Designing a minibinder for a Synechococcus fibrillin domain

The chemical problem at this site is to cover hydrophobic side chains on the target's strands while accommodating several arginines, whose charged ends need water or polar partners. The target is a plastid lipid-associated protein/fibrillin conserved domain-containing protein from an unclassified Synechococcus, and the binder is a 76-residue miniprotein that faces it with four strands and nearby loops. All structures and outcomes here come from model predictions, not experiments.

Target sequence: MTITTLDQLSHKEVLAMEKGARKNGTGISPSMLIGRWCPRKLWTAGQDQANALQSFVLNLLGAELLIENSSAPMAEPLQLSNAVRIGPLILRFRGPGWFSGRRPLLQFRFDELELRLGPWLLFKLQLPKPEPRRTPFFAVIGVNPRGWLLARGRGGGLALWQCQNA

Starting binder: MNIEYLVVSVLLDIEKDGKIYKLQAFIDFDKSEEGGYDVYVQVKDGKEVYFVDFLSDKEDYEEIMKEVVEEIKKVI

A model of the two together, with the target as the first chain:
Amino acid sequence: MTITTLDQLSHKEVLAMEKGARKNGTGISPSMLIGRWCPRKLWTAGQDQANALQSFVLNLLGAELLIENSSAPMAEPLQLSNAVRIGPLILRFRGPGWFSGRRPLLQFRFDELELRLGPWLLFKLQLPKPEPRRTPFFAVIGVNPRGWLLARGRGGGLALWQCQNA
Amino acid sequence: MNIEYLVVSVLLDIEKDGKIYKLQAFIDFDKSEEGGYDVYVQVKDGKEVYFVDFLSDKEDYEEIMKEVVEEIKKVI
Repeated sequence: MTITTLDQLSHKEVLAMEKGARKNGTGISPSMLIGRWCPRKLWTAGQDQANALQSFVLNLLGAELLIENSSAPMAEPLQLSNAVRIGPLILRFRGPGWFSGRRPLLQFRFDELELRLGPWLLFKLQLPKPEPRRTPFFAVIGVNPRGWLLARGRGGGLALWQCQNA
Repeated sequence: MNIEYLVVSVLLDIEKDGKIYKLQAFIDFDKSEEGGYDVYVQVKDGKEVYFVDFLSDKEDYEEIMKEVVEEIKKVI
């Protein structure tokens, strides 16, 4: 698929890309997702009511996402970080990510929560692992490494990120 | 009934090639904007985990479950 500008993608075009990803897979490897991804657009499923997992995943779809290689075993090759900023306070989640299926599904969990005030760490907590039925994932639709990332989150939200130039 | 999103956990016995697979499946039914449901399936067979996803044009969960079984058979 040739994509010249994702800022101009219609919702209909995104759905067509998603159908192709479902049918044929994407060929995406974990290394292609490495980057700092800034949210550009979020399409909700039009649902007002969501369970806690849907709400959590939807919030991540609208947030900056840092994806890095992990030093962990090959089964969990990625490290994901997400931060929520409220003035000078930074709430940072961090944990492993891995691929499942042909699509792929980017499954992940957050093991760690930090609260920071500017450069100062106020506290850090270890988080419990979710049960399999509650594990969040992004169903990846497409990626242009160091360009853009398009995925549907568990629960129906659809997001486009742009890679931060660095 | 107009359910926009449903997650279920089921136990499935699936026969393929003379073998019976006793599987635990976690299934998301997510109402598609194109009509029907986006269906995401995580299947556990002991330590093996399989994923499939597809778009169903059905509105009846029992009919969709038949499709789920057929998709699982493709990966186990």

Mutations are always in the binder. Each design is built from and compared with the working design, the best one up to that point.

The E34K variant is built from the starting binder and is predicted to be the weaker of the two. The binder's loop residue Glu34 rests against the target's Leu15, whereas with lysine the binder cannot be placed reliably. A positive charge may be unwelcome near the target's Lys19. The starting binder remains the working design.

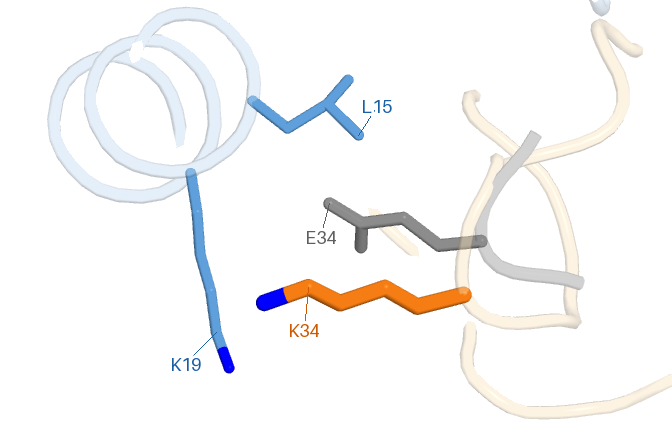
E34K near the target's Leu15 and Lys19, with the old side chain gray, the new one orange and target residues blue. These views use one predicted model apiece and draw its polar contacts as dashes; the text counts only contacts that most of the models share.

In the F26L variant, the binder's predicted hold on the target is much stronger. Leucine at this second-strand position meets the target's Pro132 and Arg133, just as phenylalanine does. Elsewhere, the binder's Glu33 and Asp38 gain salt bridges to the target's Arg152, and its Tyr40 reaches the target's Ala139. The smaller side chain may let the whole sheet settle more snugly. F26L is carried forward.

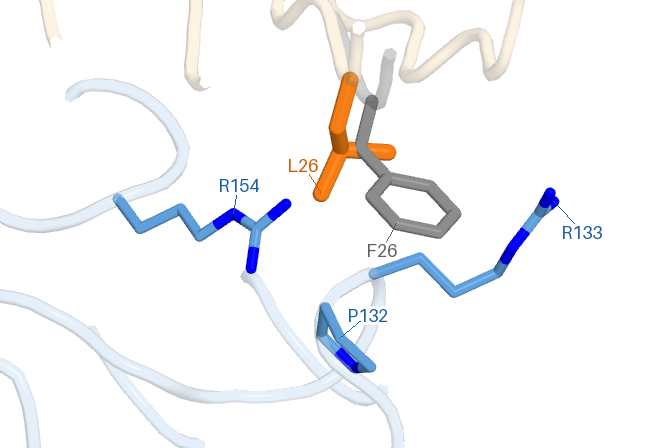
F26L with the target's Pro132, Arg133 and Arg154.

The binder bearing F54Q is expected to stick far worse than the working design. Phe54, on its fourth strand, only grazes the target's Arg22. Gln54 hydrogen-bonds to Arg22 and the Gly156 backbone and lies against Phe137 and Arg152, but the binder now sits in a different pose. These contacts therefore belong to another arrangement and do not simply add to the old ones. Phe54 stays.

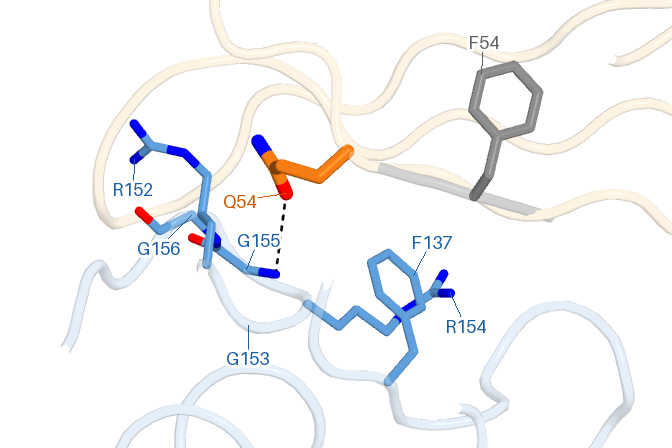
F54Q with the target's Phe137 and Arg152 through Gly156, the old binder overlaid on the new pose.

The F51A variant is predicted to be the stronger binder by a wide margin. On the fourth strand, Phe51 contacts the target's Gly101 and Leu105, while Ala51 fits against Ser100 and Leu105. The binder's Gln42 also gains a hydrogen bond to the target's Gln107. A methyl group apparently suits this spot, where a ring may keep the surfaces apart. F51A joins the working design.

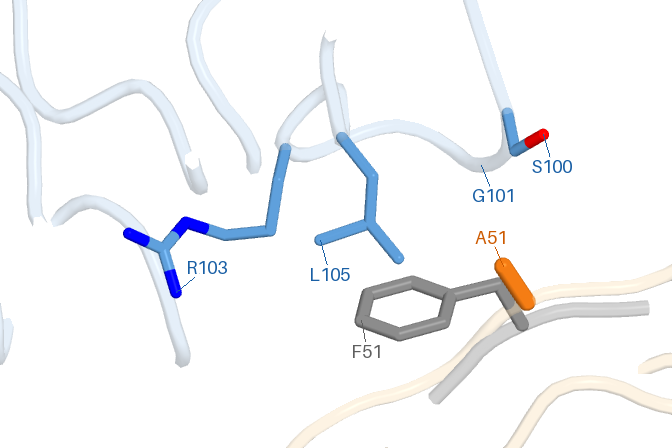
F51A with the target's Ser100, Gly101, Arg103 and Leu105.

In the V49E variant, the computed hold is about the same. Neither valine nor glutamate at this fourth-strand position makes a consistent contact with the target, so the new charge has little to act on. The mutation is not adopted.

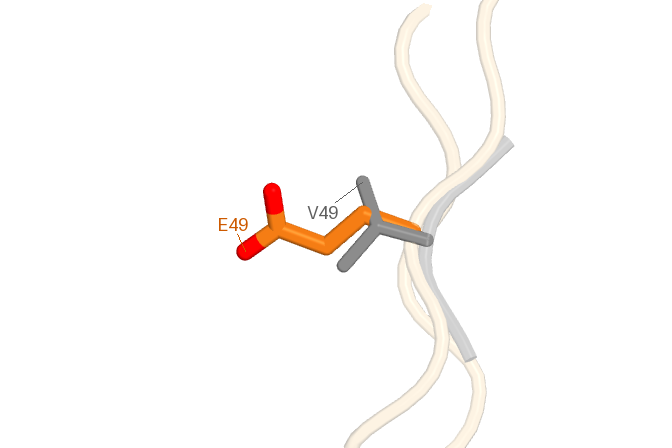
V49E, with no target residue near enough to draw.

The binder bearing Q42I is predicted to stick much worse than the working design. Isoleucine on the third strand cannot make the hydrogen bond from Gln42 to the target's Gln107, and no reliable placement emerges. Leaving that target amide without a partner may be the cost. The working design is unchanged.

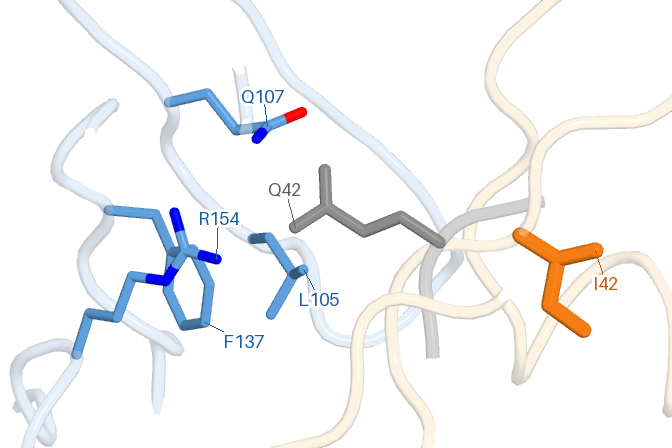
Q42I overlaid on the earlier pose, with the target's Leu105, Gln107, Phe137 and Arg154.

The L55D variant is modelled as the weaker binder. Leu55, on the fourth strand, lies along the target's Arg22, and aspartate keeps that contact while forming salt bridges to Arg22 and Lys19. Other contacts shift, however: the binder's Asp30 loses its hydrogen bond to the target's Gly156 backbone, and Glu33 leaves the target's Leu15. Exposed salt bridges compete with water and may not repay those losses. Leu55 stays.

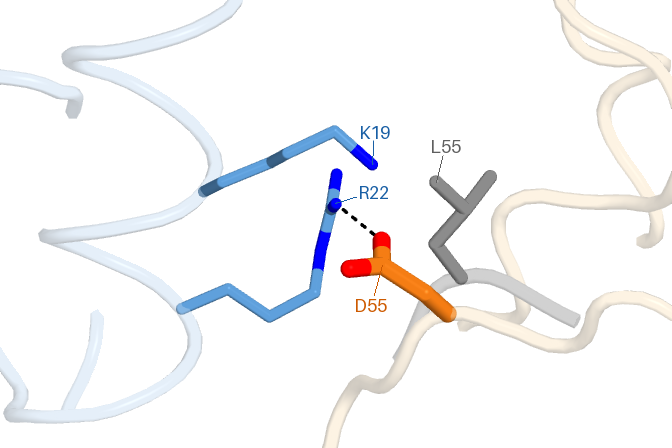
L55D with the target's Lys19 and Arg22.

In the D30N variant, the predicted hold is essentially unchanged. Asparagine at this second-strand position preserves the hydrogen bond to the target's Gly156 backbone, suggesting that the bond does not need a charge. The working design keeps Asp30.

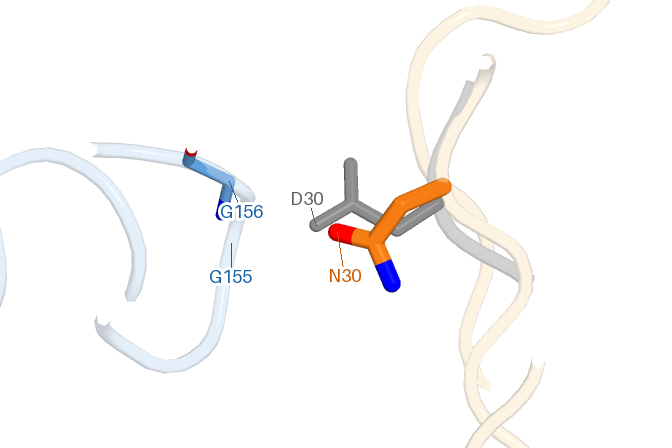
D30N with the target's Gly155 and Gly156.

The binder bearing Q42I+V49E is expected to stick better than the working design. Its Ile42 now nestles against the target's Leu105, Gln107 and Phe137, while Glu49 hydrogen-bonds to Ser100 and Gln107. Alone, Q42I is strongly unfavorable and V49E neutral, so the gain belongs to the pair. Glutamate plausibly takes over as the partner of Gln107, freeing position 42 for hydrophobic packing. Both mutations are carried forward.

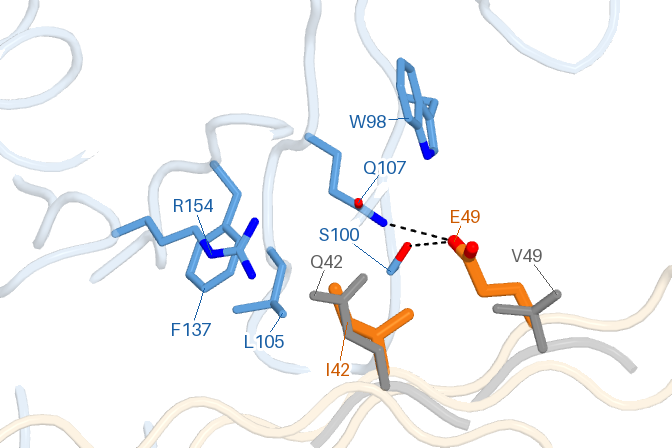
Q42I+V49E with the target's Trp98, Ser100, Leu105, Gln107, Phe137 and Arg154.

The Y5S+F54E variant is predicted to be a far weaker binder. Tyr5, on the first strand, covers the target's Gln54 and Gly155, whereas serine only brushes Asn51 and Gln54. The binder's Glu54 remains as marginal to the target's Arg22 as Phe54 is, and its Ile42 loses the target's Phe137. Removing either ring could be responsible, and neither mutation is kept.

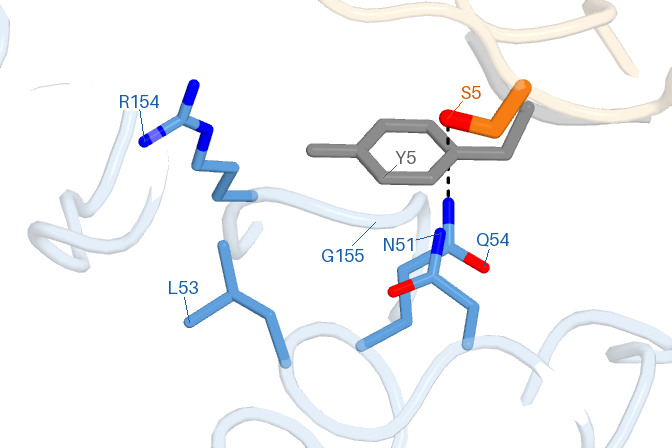
Y5S with the target's Asn51, Leu53, Gln54, Arg154 and Gly155.

In the E4K variant, the modelled hold is much weaker, and the binder has no dependable placement. The loop residue Glu4 makes only glancing contact with the target's Gln47, too little to explain the drop. Added positive charge may be unfavorable toward this arginine-rich face. Glu4 stays.

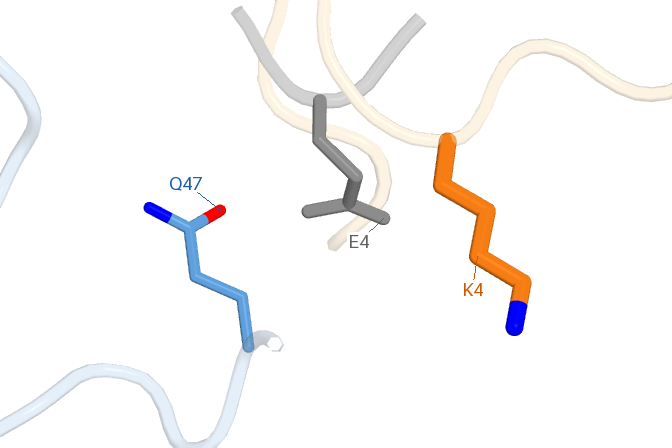
E4K overlaid on the earlier pose, with the target's Gln47.

The binder bearing L26F+E33F is predicted to stick worse than the working design. Its Phe26 again meets the target's Pro132 and Arg133. In the binder's loop, Glu33 hydrogen-bonds to the target's His11, touches Leu15 and pairs with Arg152, while Phe33 offers only packing against His11, Thr44 and Ala45. Since the design also undoes a favorable mutation, the loss cannot be assigned to E33F. Both are dropped.

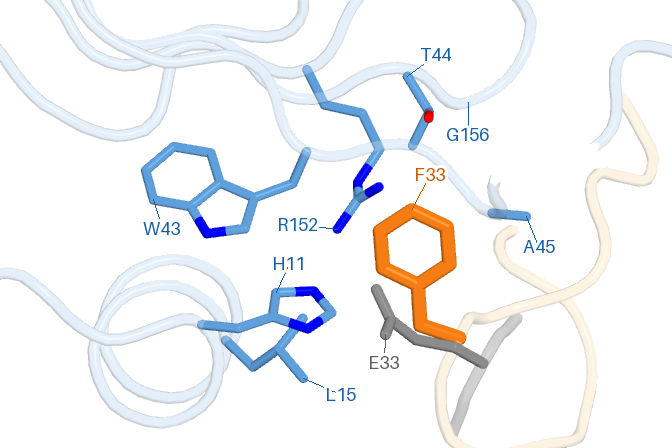
E33F with the target's His11, Leu15, Trp43, Thr44, Ala45, Arg152 and Gly156.

The D38E variant is computed to be neither stronger nor weaker. On the third strand, either acid pairs with the target's Arg22 while sitting near the negative charge of its Glu18. The longer glutamate also forms a salt bridge to Arg152, with no evident benefit. Asp38 is retained.

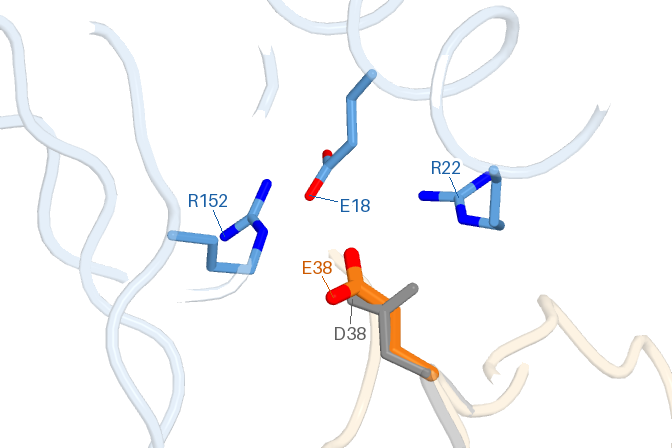
D38E with the target's Glu18, Arg22 and Arg152.

In the A51W variant, the predicted hold is far weaker. Tryptophan trades alanine's contact with the target's Ser100 for Gly101 and Phe137, keeping Leu105. Meanwhile the binder's Ile42 loses Leu105, and its Glu33 and Glu34 come away from the target's Leu15. Like phenylalanine, this ring seems too bulky for close seating. Ala51 stays.

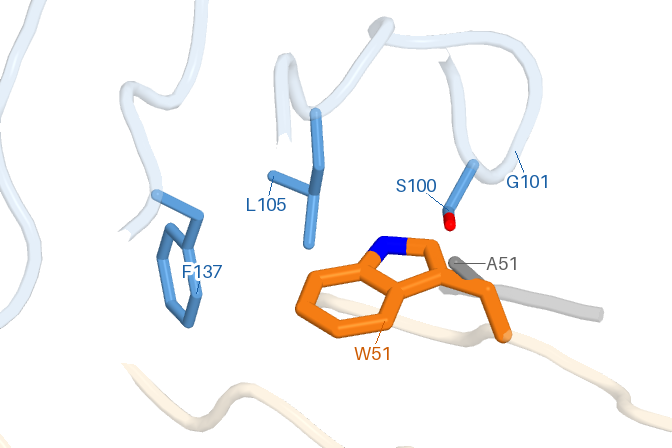
A51W with the target's Ser100, Gly101, Leu105 and Phe137.

The binder bearing S9P+D28A is expected to stick much worse than the working design. Ala28, on the second strand, gives up the salt bridge and most of the packing between Asp28 and the target's Arg154. Pro9 loses serine's faint contact with the target's Arg133 and, lacking a backbone NH, could disturb the first strand. The two effects cannot be separated, and neither mutation is kept.

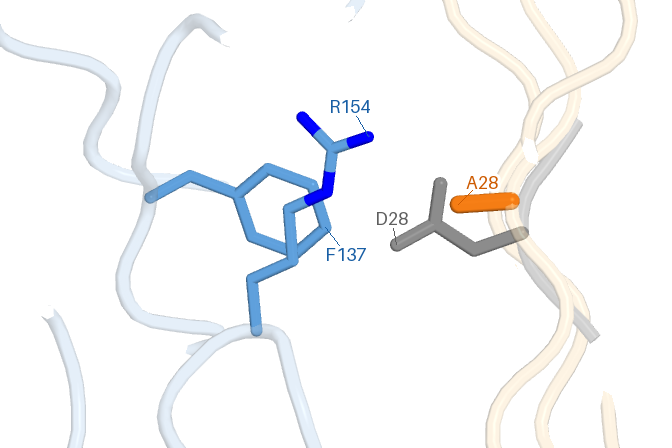
D28A with the target's Phe137 and Arg154.

The V7I+L55Y variant is predicted to be the weaker binder. Val7, on the first strand, sits against the target's Arg133, but the larger isoleucine only skims Leu53, Arg133 and Arg154. Tyr55 contacts the target's Arg22 much as leucine does. The binder's Asp28 loses its packing with Arg154, and Asp30 its bond to the target's Gly156. Extra bulk at either position may shift the sheet, and both mutations are set aside.

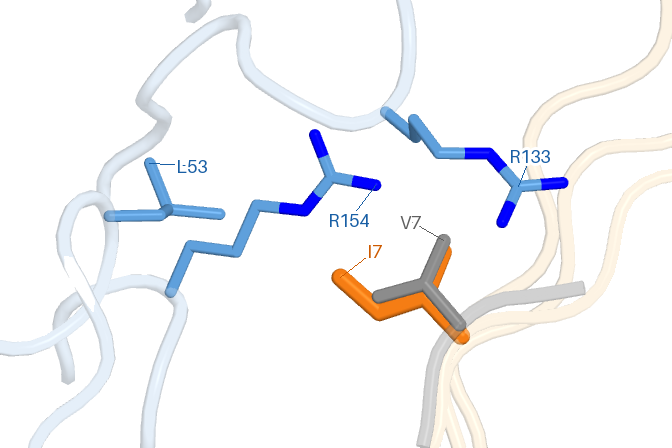
V7I with the target's Leu53, Arg133 and Arg154.

In the D28E variant, the computed hold is much weaker, and the binder finds no trustworthy position. Asp28 lies against the target's Arg154 and forms a salt bridge with it. Glutamate has the same charge but an extra methylene, which suggests that side-chain length is critical here. Asp28 stays.

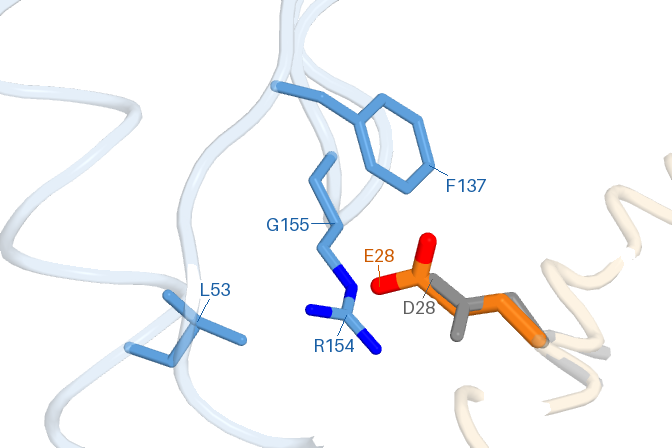
D28E overlaid on the earlier pose, with the target's Leu53, Phe137, Arg154 and Gly155.

The best design overall is F26L+Q42I+V49E+F51A. It has a confidently modelled interface and is predicted to bind far better than the starting binder.

Final binder: MNIEYLVVSVLLDIEKDGKIYKLQALIDFDKSEEGGYDVYVIVKDGKEEYAVDFLSDKEDYEEIMKEVVEEIKKVI

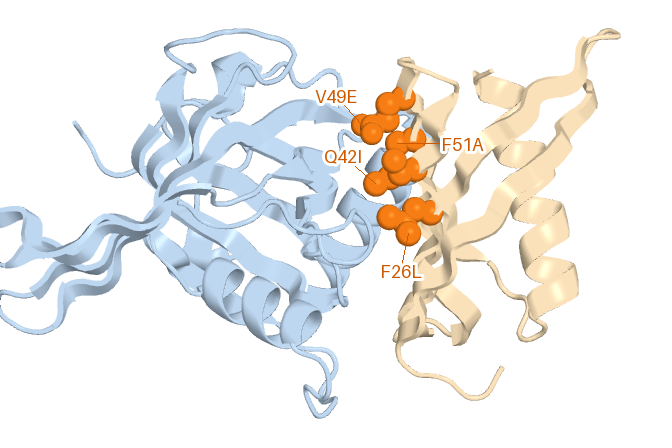
The final complex, with the target pale blue, the binder pale orange and side chains that differ from the start as orange spheres.

The predictions favor a binder with compact nonpolar side chains at two positions: Leu26 against the target's Pro132 and Arg133, and Ala51 against Ser100 and Leu105. They favor Ile42 beside the binder's Tyr40, over the target's Leu105 and Phe137, provided that Glu49 is there to bond with Ser100 and Gln107. Among the acids, Asp28 appears to need its short reach to the target's Arg154, whereas position 38 accepts either acid and position 30 accepts aspartate or asparagine. The favored design also keeps its own Tyr5, Val7, Glu33, Phe54 and Leu55 and the salt bridge from Asp53 to the target's Arg103, though several of these are never tested alone. The predictions argue against aromatic rings at binder positions 26 and 51, lysine at 4 and 34, and new polar contacts that come at the expense of the existing fit.